How does a small protein take hold of a surface where a modest greasy patch lies among polar and charged groups? That is the problem at this site on a methyltransferase from Lentisphaera, which offers a phenylalanine, a cysteine and several alanines amid serines, amides and basic side chains. Every structure and every effect on binding described here is computed, not measured.

The target's sequence is: MAKNKQQLIDEMSQAQLQGKISAFRLSVLKQLLEIPRGRVSTYANLAKSINCRSSQAIGQALKANPWAPDVPCHRIIKSDFSIGGFFGQGSGEQITKKLNLLKNEGVFFDIQGKINEEKLIFNFDKDKS

The starting design, a helical minibinder of 92 residues, is: MTEEQIQEMAEKLKEKYQEKKAEGESESDIAVALFEFSFDYQVAQGVTPQKAAEKAPAYVSLALNEEEFYDFLKRLYDDEDAEEIFNAVKNQ

What happens when the binder's phenylalanine 39 goes to tyrosine, glutamine 50 to tryptophan and tyrosine 77 to glutamine? The modelled interaction gets much weaker, so the starting design remains the current lead. All three positions keep their contacts, and Tyr39 adds a hydrogen bond to the target's Ser27. The target's Asn51 gains contact with binder Ala53 but loses its hydrogen bond to binder Glu54. These small shifts do not explain so large a drop.

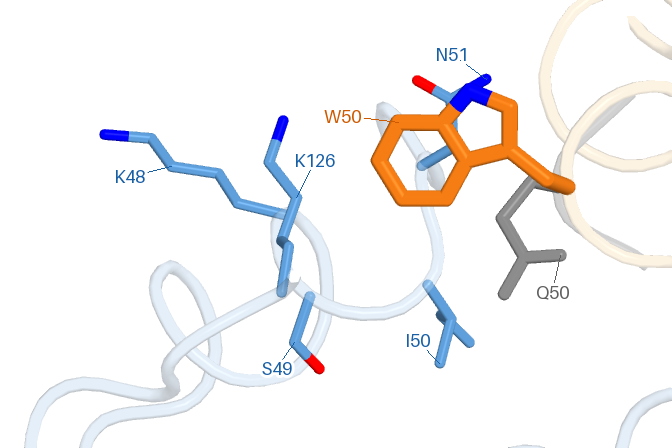
Glutamine 50 to tryptophan is shown near the target's Ile50 and Asn51, with the old side chain gray, the new one orange and target residues blue. Each close-up shows one of several predicted models, with close polar atoms joined by dashes; the text goes by what most predictions agree on, which may be fewer bonds.

What about serine 28 to aspartate, lysine 51 to aspartate and arginine 75 to histidine? This variant is a better predicted binder and becomes the current lead, carrying all three edits forward. Position 28 now grazes the target's Gln56, position 75 still does, and position 51 stays out of contact. The binder's Leu76 also settles against target Ser54. Each edit makes the binder more negative, which may suit a site bearing arginines and lysine, but none can be credited alone.

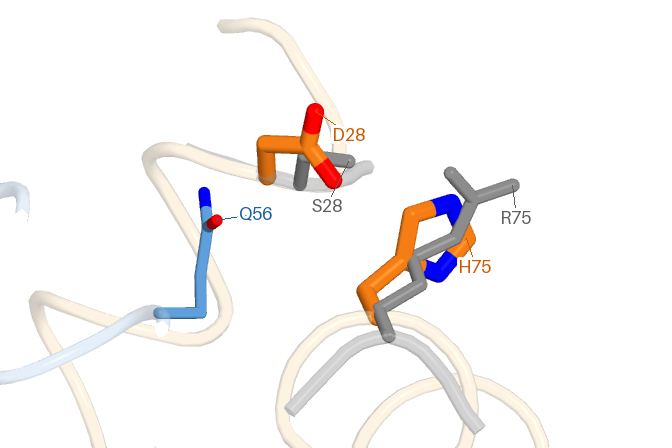
Arginine 75 to histidine and serine 28 to aspartate are shown with the target's Gln56.

How does the design respond to phenylalanine 35 to alanine, phenylalanine 39 to glutamine and proline 49 to histidine? It is expected to be a far weaker binder, and the edits are dropped. No reliable bound arrangement emerges. In the current lead, both rings reach from the second helix to the target's Phe24, while Pro49 only brushes the target. Losing that nonpolar cover is a plausible cause.

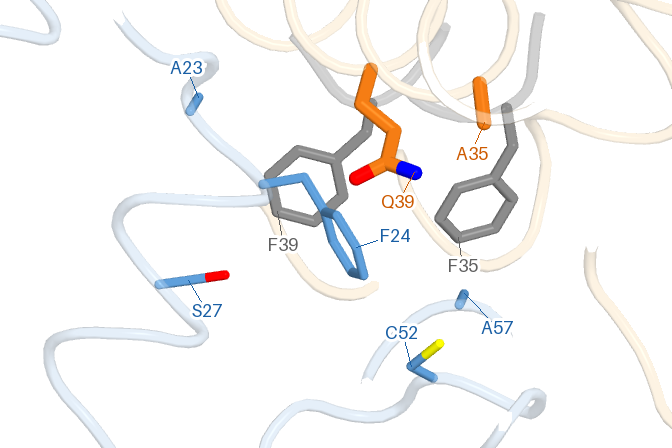
Phenylalanine 39 to glutamine and phenylalanine 35 to alanine appear with the target's Ala23, Phe24, Cys52 and Ala57.

Does valine 32 to leucine, on that same helix, make a difference? Predicted binding is essentially unchanged, and valine stays. Leucine keeps the contact with target Gln60 and reaches Ala57 too. However, binder Phe35 loses its packing with target Cys52, as does binder Leu76 with target Ser54, so gains and losses may cancel.

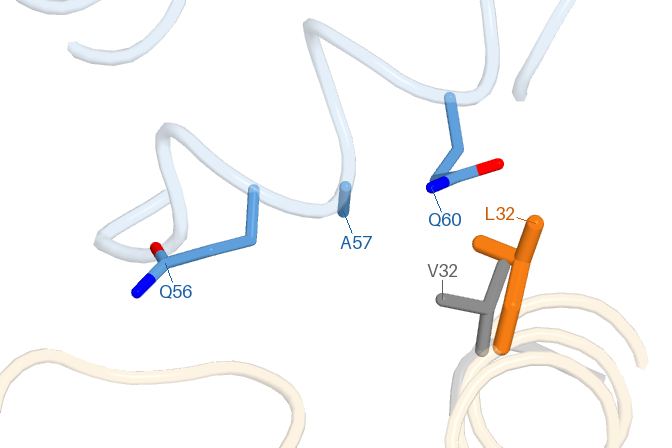
Valine 32 to leucine is drawn beside the target's Gln56, Ala57 and Gln60.

What follows from glutamate 84 to leucine, in the fifth helix? The result is a poorer predicted binder and is not kept. Glutamate forms a salt bridge with the target's Arg53, whereas leucine finds no lasting partner, and binder Asp81 stops resting against that arginine. The charge pairing appears to be useful.

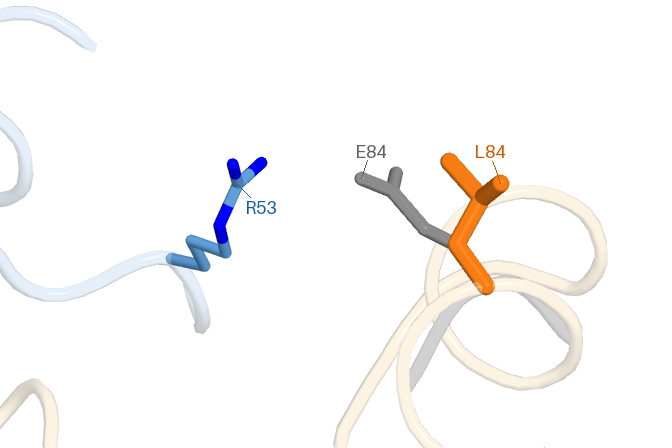
Glutamate 84 to leucine is shown with the target's Arg53.

And if valine 32 goes to serine, proline 49 to histidine and tyrosine 77 to glutamate? The modelled interaction gets far weaker, and the current lead stands. The binder can no longer be placed with confidence. The edits remove both the valine lying against target Gln60 and the loop ring lying against target Arg53 and Ser54, but their effects cannot be separated from that of replacing the proline.

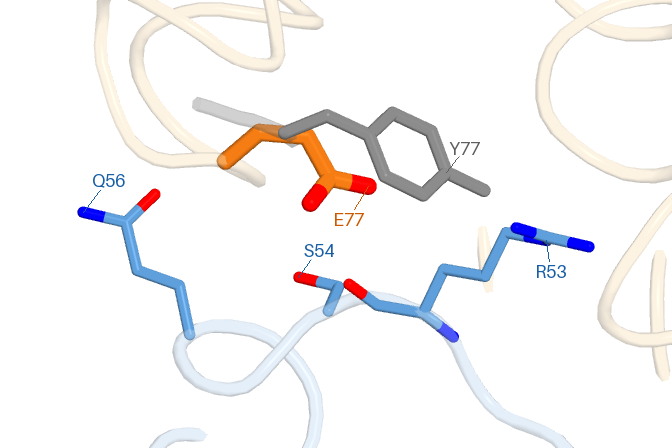
Tyrosine 77 to glutamate appears beside the target's Arg53, Ser54 and Gln56.

What does phenylalanine 35 to valine do on its own? It gives a much poorer predicted binder, so phenylalanine stays. The ring spans the target's Phe24, Cys52 and Ala57, while valine holds steady contact with none of them. Both side chains are hydrophobic, which suggests that this position also needs reach.

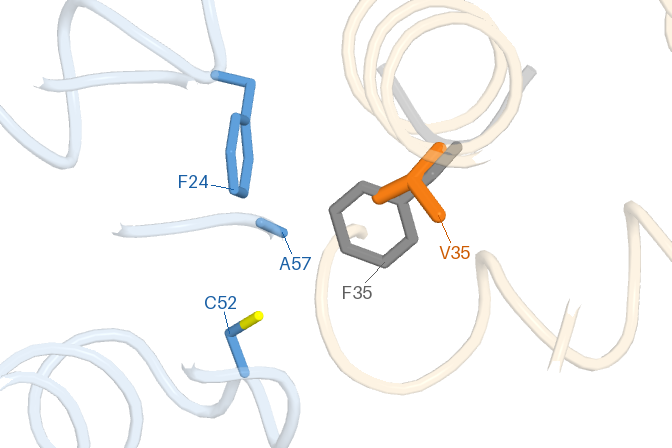
Phenylalanine 35 to valine is drawn with the target's Phe24, Cys52 and Ala57.

How does valine 32 to glutamate fare? The variant is expected to be a weaker binder and is set aside. Glutamate still lies against target Gln60, but binder Leu76 loses its packing with target Ser54. A carboxylate is costly to pull out of water, and it may fit poorly so near the nonpolar patch.

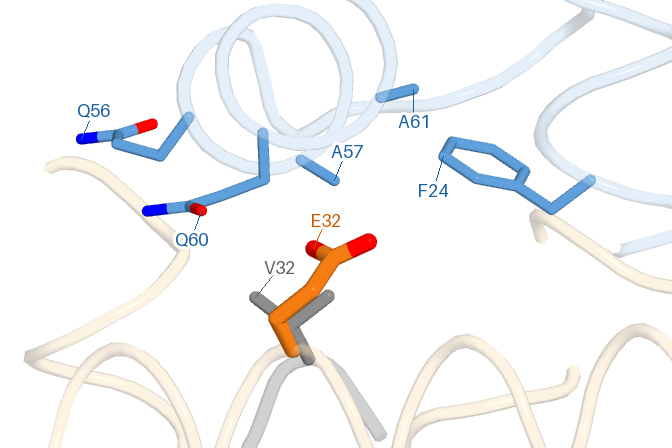
Valine 32 to glutamate is shown near the target's Phe24, Ala57, Gln60 and Ala61.

What comes of glutamate 54 to glutamine, in the third helix? The modelled interaction holds about steady, and the edit is not adopted. Acid and amide both hydrogen-bond to the target's Asn51, so the charge itself seems to matter little.

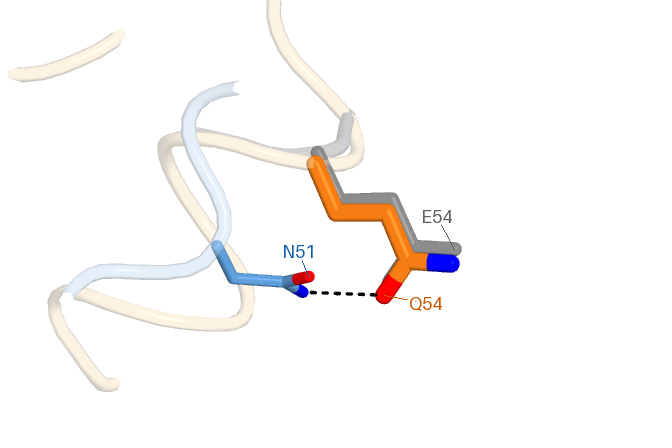
Glutamate 54 to glutamine appears with the target's Asn51.

What is the effect of valine 43 to glycine? This is a far poorer predicted binder, and valine is retained. Val43 only skims target Ala23 in the current lead, yet the variant has no dependable placement. So light a contact hardly explains this. Glycine is flexible and may destabilize the second helix, which carries much of the interface.

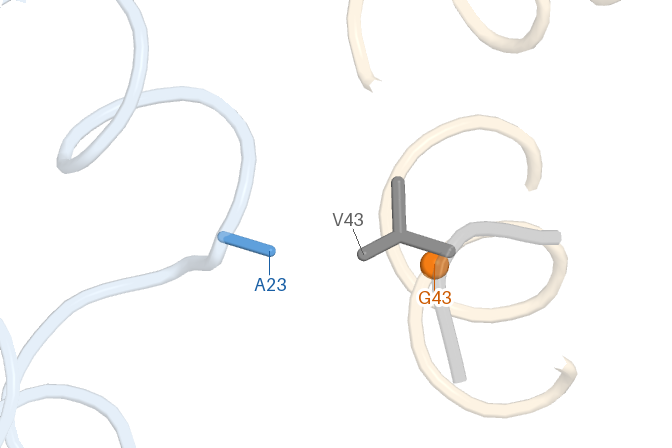
Valine 43 to glycine is drawn beside the target's Ala23.

What if phenylalanine 39 goes to tyrosine with no other edit? The modelled interaction gets stronger, and this variant becomes the current lead. The ring still covers the target's Ala23 and Phe24, and its new hydroxyl hydrogen-bonds to Ser27, the likely source of the gain. The first variant's decline therefore probably arose from its edits at binder position 50, 77 or both.

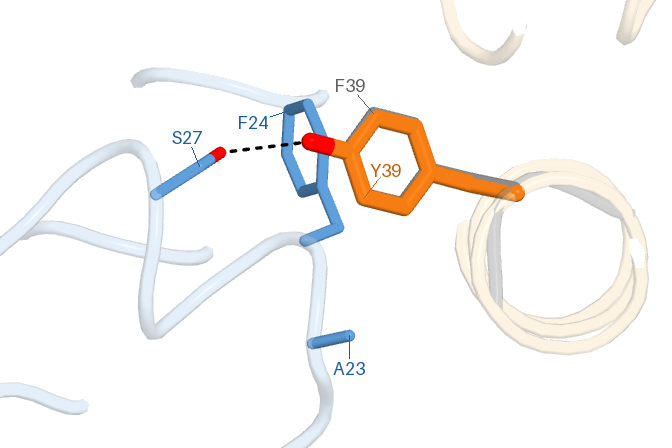
Phenylalanine 39 to tyrosine is shown with the target's Ala23, Phe24 and Ser27.

Where do phenylalanine 35 to leucine, leucine 76 to threonine and isoleucine 85 to glutamate take the design? It is expected to be a much weaker binder, and none of the edits is kept. No trustworthy complex is predicted. Beforehand, Phe35 sits on the nonpolar patch, Leu76 against target Ser54 and Ile85 against target Arg53, so any of the three edits could contribute.

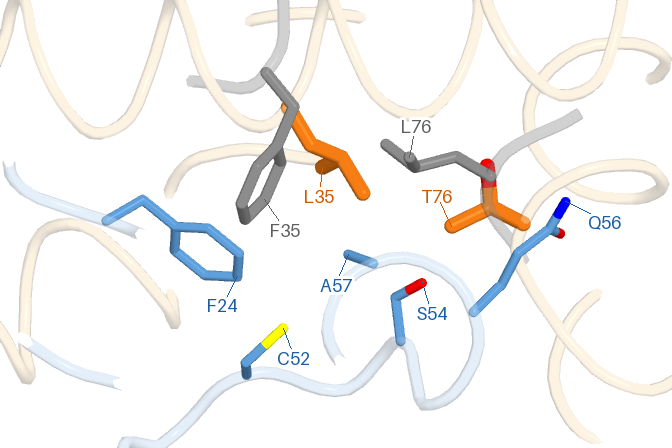
Leucine 76 to threonine and phenylalanine 35 to leucine appear with the target's Phe24, Cys52, Ser54 and Ala57.

What about leucine 76 to histidine alone? The modelled interaction gets much weaker, so leucine stays. From the fourth helix, Leu76 nestles against target Ser54 and hydrogen-bonds to it through the backbone, but with histidine the binder's position becomes uncertain. Histidine has the same backbone, so its flat, polar side chain probably disturbs the packing that positions this segment.

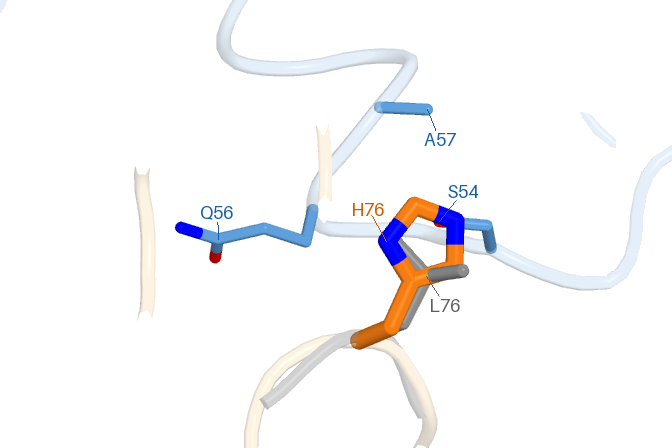
Leucine 76 to histidine is drawn near the target's Ser54, Gln56 and Ala57.

Does alanine 22 to asparagine, in the binder's first helix, alter the prediction? Expected binding is about the same, and the current lead stays. Neither residue makes sustained contact with the target, which fits the neutral result.

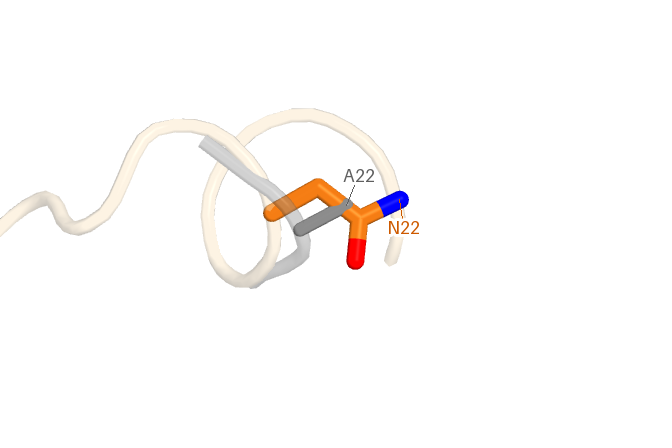
Alanine 22 to asparagine is shown, with no target residue close enough to draw.

How does tyrosine 39 to histidine compare? It makes a poorer predicted binder and is dropped. Histidine still touches the target's Ala23 and Phe24, but trades the hydrogen bond with Ser27 for one to the Phe24 backbone. Binder Val43 and Gln50 gain some packing, apparently too little to make up for a smaller, more polar ring.

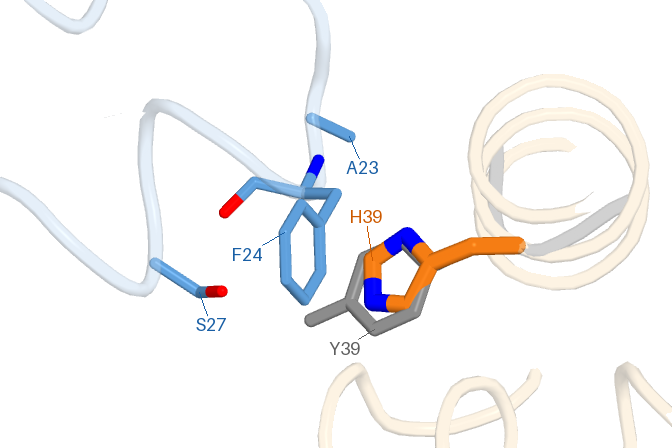
Tyrosine 39 to histidine appears beside the target's Ala23, Phe24 and Ser27.

What happens with valine 32 to tyrosine? The variant is expected to be a stronger binder and takes over as the current lead. Where valine meets only the target's Gln60, tyrosine also covers Phe24, Ala57 and Ala61. Binder Asp29 gains a hydrogen bond to target Gln60 and a salt bridge to Lys63, and binder Leu76 meets target Gln56. Together these seem to outweigh binder Glu36 losing its contacts with target Phe24 and Arg25, including a salt bridge.

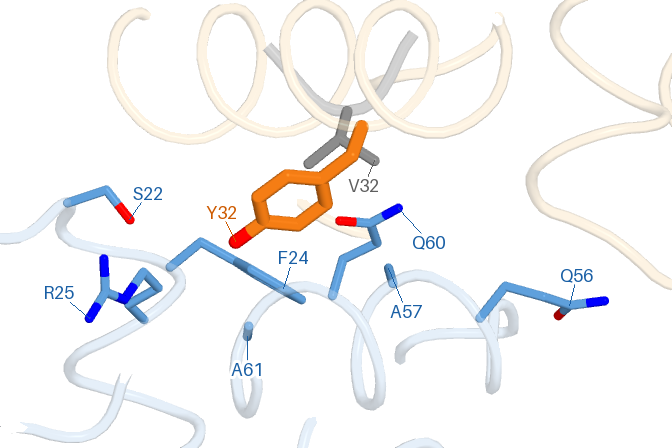
Valine 32 to tyrosine is drawn with the target's Phe24, Ala57, Gln60 and Ala61.

And what does tyrosine 39 to glutamate do? The modelled interaction gets far weaker, and tyrosine is retained. Glutamate still touches the target's Ala23 and Phe24 and bonds to the Phe24 backbone, but the binder shifts. Its Asp40 loses both its own bond to that backbone and its packing with Ala23, and its Gln50 loses a backbone hydrogen bond to target Asn51. The neighboring carboxylates may be competing for one partner.

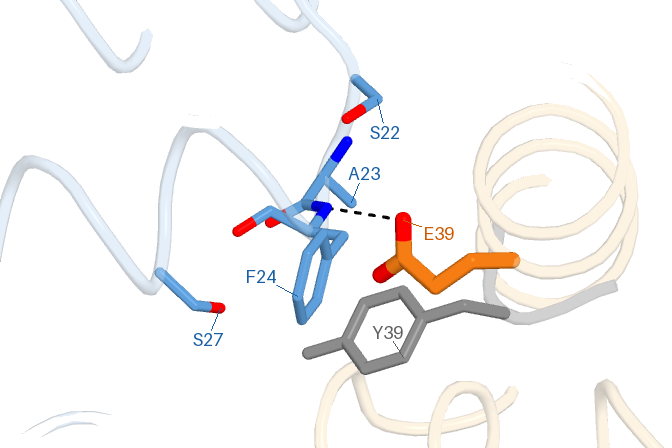
Tyrosine 39 to glutamate is shown near the target's Ser22, Ala23, Phe24 and Ser27.

The best design overall is a far better predicted binder than the start. It combines serine 28 to aspartate, valine 32 to tyrosine, phenylalanine 39 to tyrosine, lysine 51 to aspartate and arginine 75 to histidine.

Its sequence is: MTEEQIQEMAEKLKEKYQEKKAEGESEDDIAYALFEFSYDYQVAQGVTPQDAAEKAPAYVSLALNEEEFYDFLKHLYDDEDAEEIFNAVKNQ

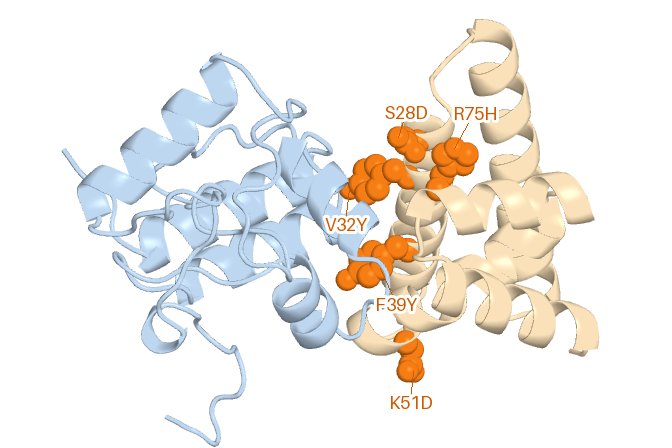
The whole final complex is shown with the target pale blue, the binder pale orange and the side chains that differ from the start as orange spheres.

What, then, does this target want? The predictions favor aromatic rings at binder positions 32, 35 and 39, gathered around the target's Phe24 and nearby alanines. Phenylalanine suits 35, and tyrosine does best among the residues tried at 32 and 39, although Tyr39's hydrogen bond to target Ser27 is absent from the final model.

Around that core, the favored design supplies polar partners: Asp40 for the backbone of target Ala23 and Phe24, Asp29 for target Gln60 and Lys63, and Asp81 and Glu84 for target Arg53, against which binder Tyr77 also rests. Binder Gln50 and Leu76 make backbone hydrogen bonds to target Asn51 and Ser54, respectively. The predictions argue against shrinking the binder's Phe35, placing glutamate at 32 or 39, using histidine at 39 or 76, removing the acid at 84, or putting glycine into the helix at 43.